# Mutational analysis of a minibinder against a GntR-type helix-turn-helix domain

The site on this bacterial HTH gntR-type domain-containing protein mixes exposed hydrocarbon with charges of both signs. Isoleucine, methionine and leucine lie among arginine, lysine and acidic side chains, mostly on helices. A binder must therefore cover nonpolar surface while accommodating the charged groups around it. All structures and binding changes described here were predicted by a computational model, and none was observed experimentally.

Target sequence: MNIQINNSSDDPIYLQIKNQIKAQIISGELKVGEQLPSIRFLAKELRVSMITAKRAFDELELDGFINSVQGKGNFVAAQNRELIREEYLKRIESKLQEVVELSEIVGVSNDELVQMLRSYVEGKYE

Starting binder sequence: SNESADEIIEALKSAENIDDKILDYLDSLTEEQHKQLLSAAKRLNASEEMIDFFKSQVEKKRRQQ

Structure prediction before any mutation:
Amino acid sequence: MNIQINNSSDDPIYLQIKNQIKAQIISGELKVGEQLPSIRFLAKELRVSMITAKRAFDELELDGFINSVQGKGNFVAAQNRELIREEYLKRIESKLQEVVELSEIVGVSNDELVQMLRSYVEGKYE
Amino acid sequence: SNESADEIIEALKSAENIDDKILDYLDSLTEEQHKQLLSAAKRLNASEEMIDFFKSQVEKKRRQQ
């Protein structure tokens, strides 16, 4: 598991931790049933407070990405297909917003953007 | 109680007194008890991080009920 804290980010530290663990679960880098580091170990390694690390884990549990097992620790939960799809759609939407911003800077038309996207999609399956 | 909530907040304000047992104890508490902790955190001028943490704990317990 690899987590990097960016102190210049607008995101609170707990959210950075949460989002990076979530991304590794969604990508399969962290496998279903895999045990996460303890809150104490994570707080020490990242140099964050215990409550920051606990908040990240609590929100991951509440969102269904991990299960807390009393006396054993935290484990990657079996993922709901709709949860996975929703998270990937959010990532896709974020990238599309970035594409639109760039296109406005350089004056790419909507028709041209659609054609570019079509070309990438068709090329992938050729 | 207020006295118990205040003692917990004072312990949490000192990073040297936090351990896994305290976090496990917090998980055992009810939504109402977390509201008392949130109120104590505000009253005792805990950090914004701690106040936000207890806000999230109240919501967690609410969603779990």

The 65-residue minibinder met the target mainly through its helices 2 and 4. All mutations were made in the binder, and each mutant was compared with the parent sequence, meaning the best design at that point.

## L23Y and D24E

Binder Leu23, in helix 2, rested against target Ile39, Met50 and Lys54, while its neighbor Asp24 had no stable contact. The L23Y/D24E variant showed neither gain nor loss in predicted binding, and the parent was retained. Tyr23 kept the leucine's partners and reached target Ile51, and Glu24 grazed target Gln70 and Gly71. There appeared to be room for a ring at position 23, although the wider contact brought this pair no advantage.

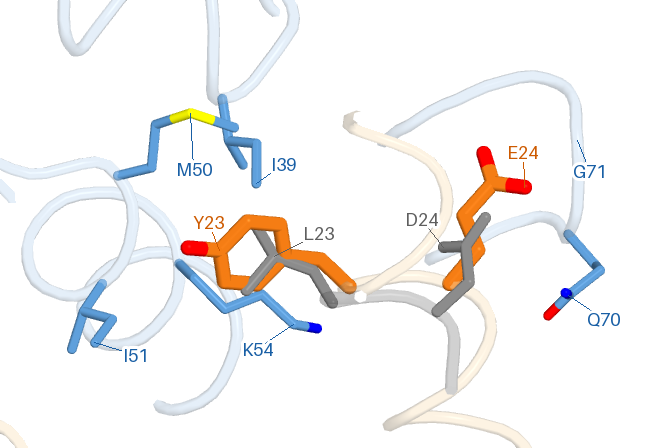
L23Y and D24E near target Ile39, Met50, Ile51, Lys54, Gln70 and Gly71, with old side chains in gray, new ones in orange and target residues in blue. Here and below, any dashes link polar atoms that lie close in one sampled model; a bond that most other predictions lack is treated as absent in the text.

## I18V and D19W

Binder Ile18 and Asp19 lay in the loop before helix 2, both brushing target Arg40 and Ile18 also brushing Met50. The I18V/D19W change seemed to hurt predicted binding severely and was discarded. The mutant could not be placed reliably on the target. A bulky indole replacing a small acid may have disturbed the loop, but no contacts were available to test this.

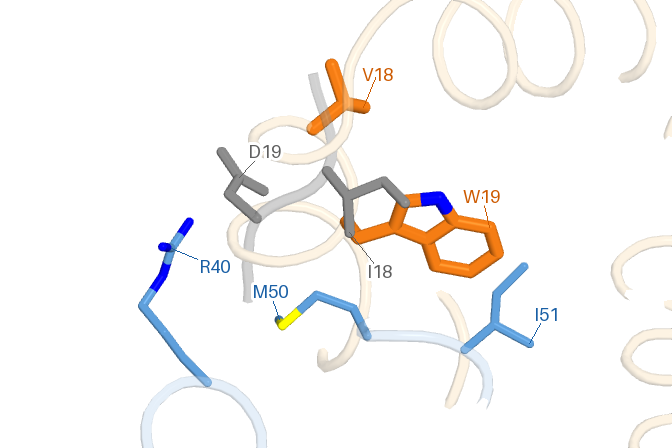
I18V and D19W with target Arg40, Met50 and Ile51.

## D20W and F53Y

Binder Asp20, in helix 2, formed a salt bridge with target Arg40, and Phe53, in helix 4, lay against target Ile51, Lys54 and Arg55. The binder with D20W and F53Y was predicted to underperform the parent by a wide margin and was set aside. No dependable binding geometry emerged. Either the lost carboxylate or the added bulk at these positions could have been responsible.

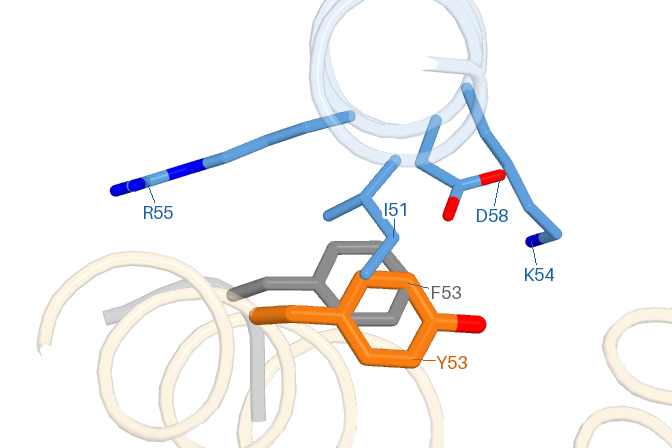
F53Y with target Ile51, Lys54, Arg55 and Asp58.

## D20E and L23F

These mutations altered binder Asp20, the partner of target Arg40, and Leu23, which covered target Ile39, Met50 and Lys54. The D20E/L23F variant was predicted to bind better and became the parent sequence. Glu20 exchanged the salt bridge for hydrogen bonds to the backbone of target Ile39 and Arg40, and lay against both residues and Met50. Phe23 added target Ile51 to the leucine's contacts, while binder Glu49 lost its packing there. The longer acid probably reached the backbone at the start of a target helix more easily, and the ring may have covered the nonpolar patch more fully. Their contributions were not separated.

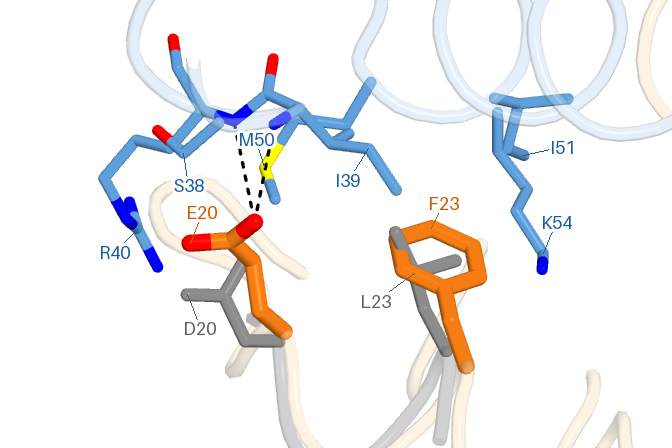
D20E and L23F with target Ser38, Ile39, Arg40, Met50, Ile51 and Lys54.

## I18V and D52E

In the new parent, binder Ile18 made a backbone hydrogen bond to target Arg40 and contacted Met50, while Asp52 in helix 4 only skimmed target Arg55. The I18V/D52E change seemed to do nothing to predicted binding and was not adopted. Val18 preserved both interactions, and Glu52 remained peripheral. This tolerance of valine suggested that D19W had been the main liability in the earlier loop mutant, though the parent had since changed.

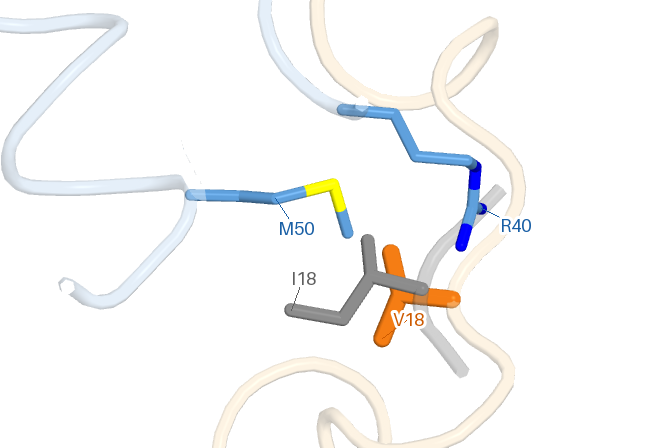
I18V with target Arg40 and Met50.

## F53Y and S56D

Binder Phe53 contacted target Ile51, Lys54 and Arg55, and Ser56, a helical turn away, also leaned on Arg55. The binder with F53Y and S56D fell short of the parent in predicted binding and was dropped. Tyr53 kept Ile51 and Lys54 but lost Arg55, and Asp56 made only marginal contact with that arginine despite its complementary charge. Binder Lys60 also lost its packing against target Asp58. A looser fit of helix 4 was a plausible cause.

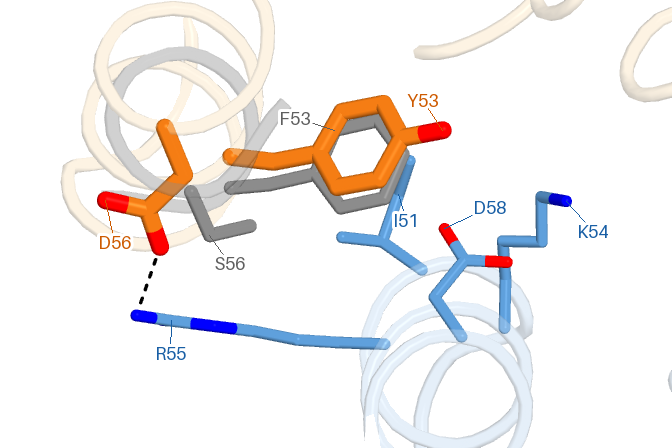
F53Y and S56D with target Ile51, Lys54, Arg55 and Asp58.

## E20T and Q57Y

Binder Glu20 was hydrogen-bonded to the backbone of target Ile39 and Arg40, and Gln57 in helix 4 to target Asp58. The E20T/Q57Y variant was predicted to bind worse and was rejected. Thr20 merely grazed target Arg40 and Met50, Tyr57 did likewise at target Lys54 and Asp58, and binder Lys60 lost a salt bridge to target Glu61. Threonine was probably too short to replace the glutamate, and tyrosine poorly shaped to replace the amide.

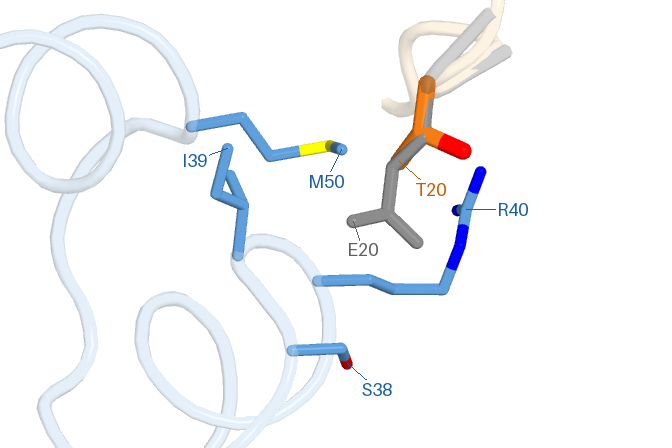
E20T with target Ser38, Ile39, Arg40 and Met50.

## D52E and Q57R

Binder Asp52 lay at the fringe of target Arg55, and Gln57 was hydrogen-bonded to target Asp58. The D52E/Q57R change seemed to help predicted binding, and this mutant became the parent sequence. Arg57 lay against Asp58 and formed a salt bridge with it, despite approaching the like charge of target Lys54. Glu52 stayed marginal, and binder Glu49 replaced binder Met50 against target Ile51. The new ion pair was the likelier source of the gain, since D52E had appeared in a neutral mutant, but Q57R was never tested alone.

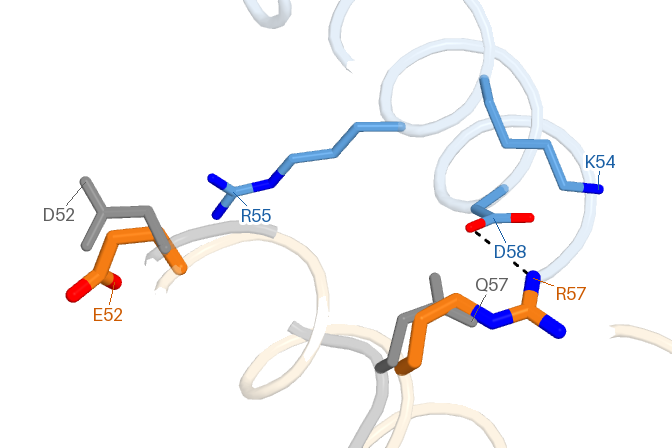
D52E and Q57R with target Lys54, Arg55 and Asp58.

## I18V and F53L

Binder Ile18 engaged target Arg40 and Met50, while Phe53 spanned target Ile51, Lys54 and Arg55. The binder with I18V and F53L was predicted to bind far less well than the parent and was discarded. Leu53 lost Lys54, Val18 and binder Glu20 lost Met50, and binder Phe23 lost target Ile39. Because valine had been tolerated before, suspicion fell on the leucine, which probably could not cover the lysine's aliphatic stem as a flat ring did.

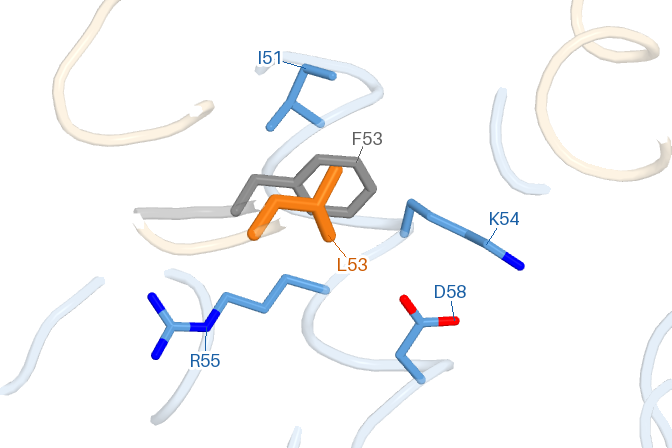
F53L with target Ile51, Lys54, Arg55 and Asp58.

## K21D and I22L

Binder Lys21 and Ile22, in helix 2, had no persistent contact with the target. The K21D/I22L variant gave no predicted gain or loss, so the parent stood. Neither new residue engaged the target, although binder Glu20 gained a hydrogen bond to the backbone of target Arg40 and lost contact with Met50. Even a charge reversal was accommodated, presumably because it lay outside the interface.

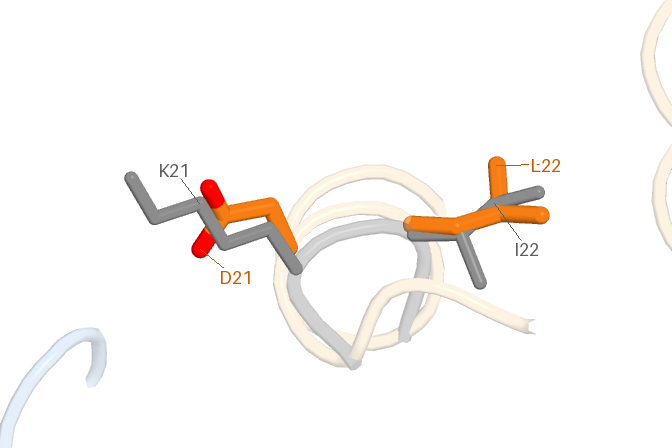
K21D and I22L, with no target residue near enough to be drawn.

## E49S and S56D

Binder Glu49, in helix 4, formed hydrogen bonds with target Ser49 and Thr52 and contacted Ile51, whereas Ser56 now only brushed target Arg55. The E49S/S56D change seemed to hurt predicted binding greatly and was not kept. The model found no convincing placement for this mutant. Serine was probably too short to reach the target's hydroxyl groups, although S56D had also featured in an earlier predicted loss.

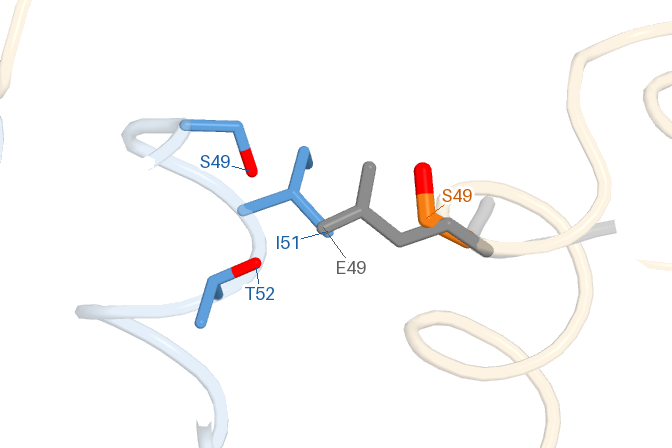
E49S with target Ser49, Ile51 and Thr52, shown with the mutant superimposed on the parent's pose.

## L12P and F53Y

Binder Leu12, in helix 1, lightly touched target Ile51, and Phe53 sat against Ile51, Lys54 and Arg55. The binder with L12P and F53Y trailed the parent by a large predicted margin and was dropped. Pro12 made no stable contact, and Tyr53 again lost Arg55. Binder Ile18 lost its hold on target Arg40 and Met50, and Glu20 its hydrogen bond to the target Ile39 backbone. Proline may have distorted helix 1 and displaced the following loop, compounding any cost of the tyrosine.

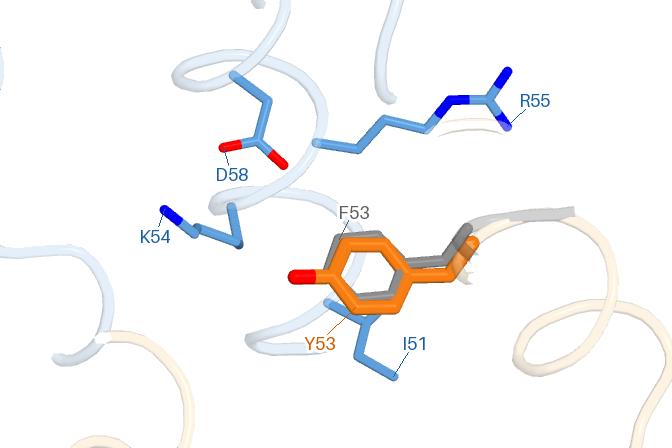
F53Y with target Ile51, Lys54, Arg55 and Asp58.

## E52Q and F53L

Binder Glu52 skimmed target Arg55, next to Phe53 and its contacts with target Ile51, Lys54 and Arg55. The E52Q/F53L variant was predicted to bind much worse and was rejected. Gln52 was as peripheral as the glutamate, while Leu53 once more failed to contact Lys54. The recurrence supported a need for the ring, although removing a negative charge near Arg55 might have contributed.

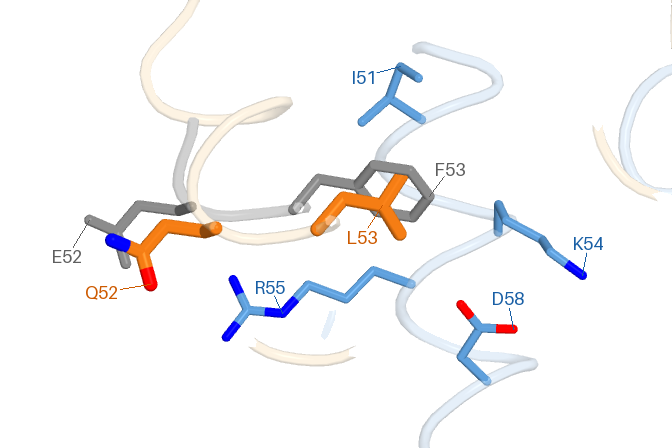
E52Q and F53L with target Ile51, Lys54, Arg55 and Asp58.

## I18W and D24N

Binder Ile18 bridged target Arg40 and Met50, and in this parent Asp24 rested against target Gln70 and made a backbone hydrogen bond to it. The I18W/D24N change seemed to weaken predicted binding sharply and was abandoned. Trp18 contacted target Ile51 instead, Asn24 only grazed Gln70, and binder Glu20 lost its interactions with target Ile39 and Met50. The indole was probably too large for the isoleucine's niche and may have displaced the start of helix 2.

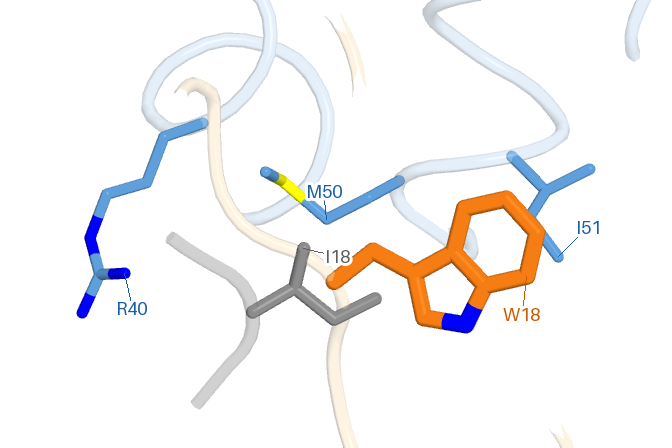
I18W with target Arg40, Met50 and Ile51.

## E20R and F23Q

Binder Glu20 bonded to the backbone of target Ile39 and contacted Ile39 and Met50, while Phe23 covered both of these along with target Ile51 and Lys54. The binder with E20R and F23Q was predicted to fall far below the parent and was discarded. Its position on the target could not be established. A positive charge near target Arg40 and a polar amide over the nonpolar patch were both plausible causes.

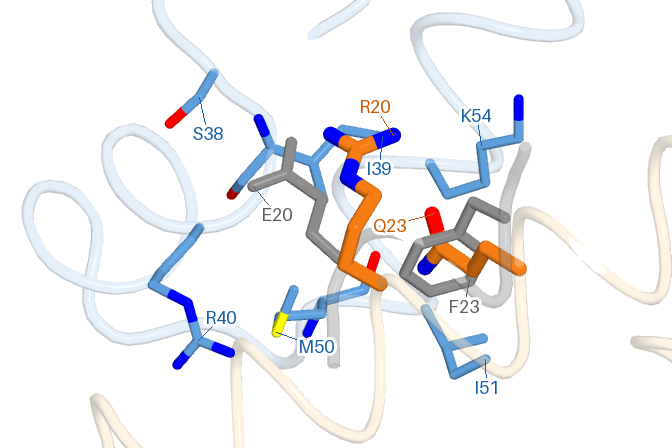
E20R and F23Q with target Ser38, Ile39, Arg40, Met50, Ile51 and Lys54, shown with the mutant superimposed on the parent's pose.

## E49A and R57Q

Binder Glu49 was hydrogen-bonded to target Ser49 and Thr52 and lay against Ile51, and Arg57 was paired with target Asp58. The E49A/R57Q variant was predicted to bind much worse and was not carried forward. Ala49 kept only a slight contact with Ile51, and Gln57 reverted to a hydrogen bond with Asp58. Since glutamine had served at position 57 in earlier parents, the missing glutamate probably accounted for much of the decline.

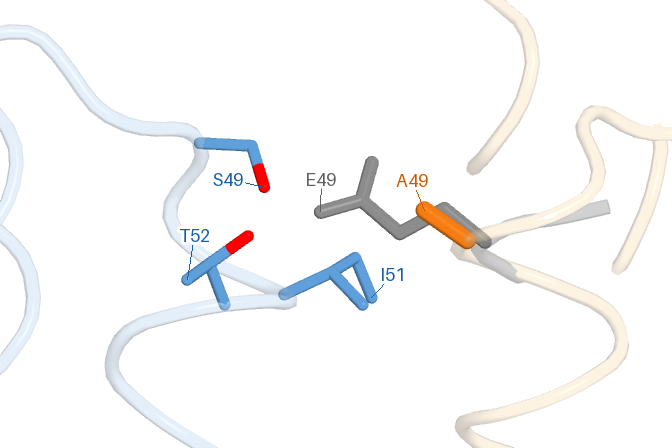
E49A with target Ser49, Ile51 and Thr52.

## The resulting design

The best design carried D20E, L23F, D52E and Q57R. Its interface was modelled with confidence, and it was predicted to bind far better than the starting sequence.

Final binder sequence: SNESADEIIEALKSAENIDEKIFDYLDSLTEEQHKQLLSAAKRLNASEEMIEFFKSRVEKKRRQQ

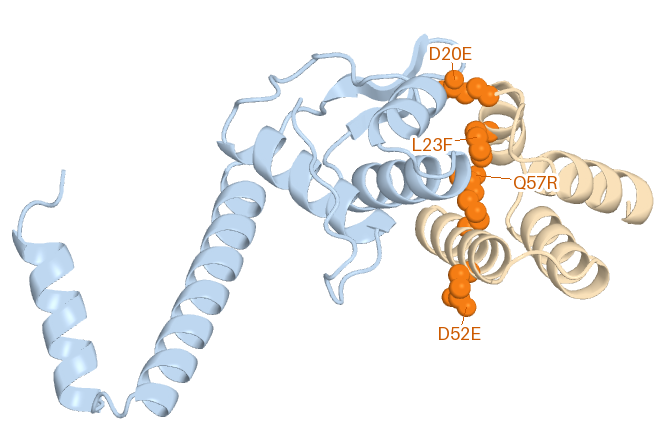
The whole final complex, with the target in pale blue, the binder in pale orange and side chains that differ from the start as orange spheres.

## What the target asks of a binder

Because mutations came in pairs, preferences at single positions remained inferences. The predictions favored phenylalanine at binder positions 23 and 53, covering target Ile39, Met50, Ile51 and the stems of Lys54 and Arg55. They also favored glutamates flanking this core, with Glu20 reaching the target Ile39 backbone and Glu49 the hydroxyls of target Ser49 and Thr52. Position 18 suited a compact branched residue beside target Met50, and position 57 an arginine opposite target Asp58. Binder Asp24 met target Gln70, and three unvaried binder residues completed the interface: Asp27 paired with target Lys54, Lys60 with target Asp58 and Glu61, and Arg63 lay against target Leu62.

The predictions disfavored mutants with leucine or tyrosine at binder position 53, short side chains at 49, or tryptophan at 18 to 20. The same held for those with threonine or arginine at 20, glutamine at 23, aspartate at 56, tyrosine at 57 or proline at 12. Changes at positions 21 and 22, away from the target, made no evident difference to predicted binding.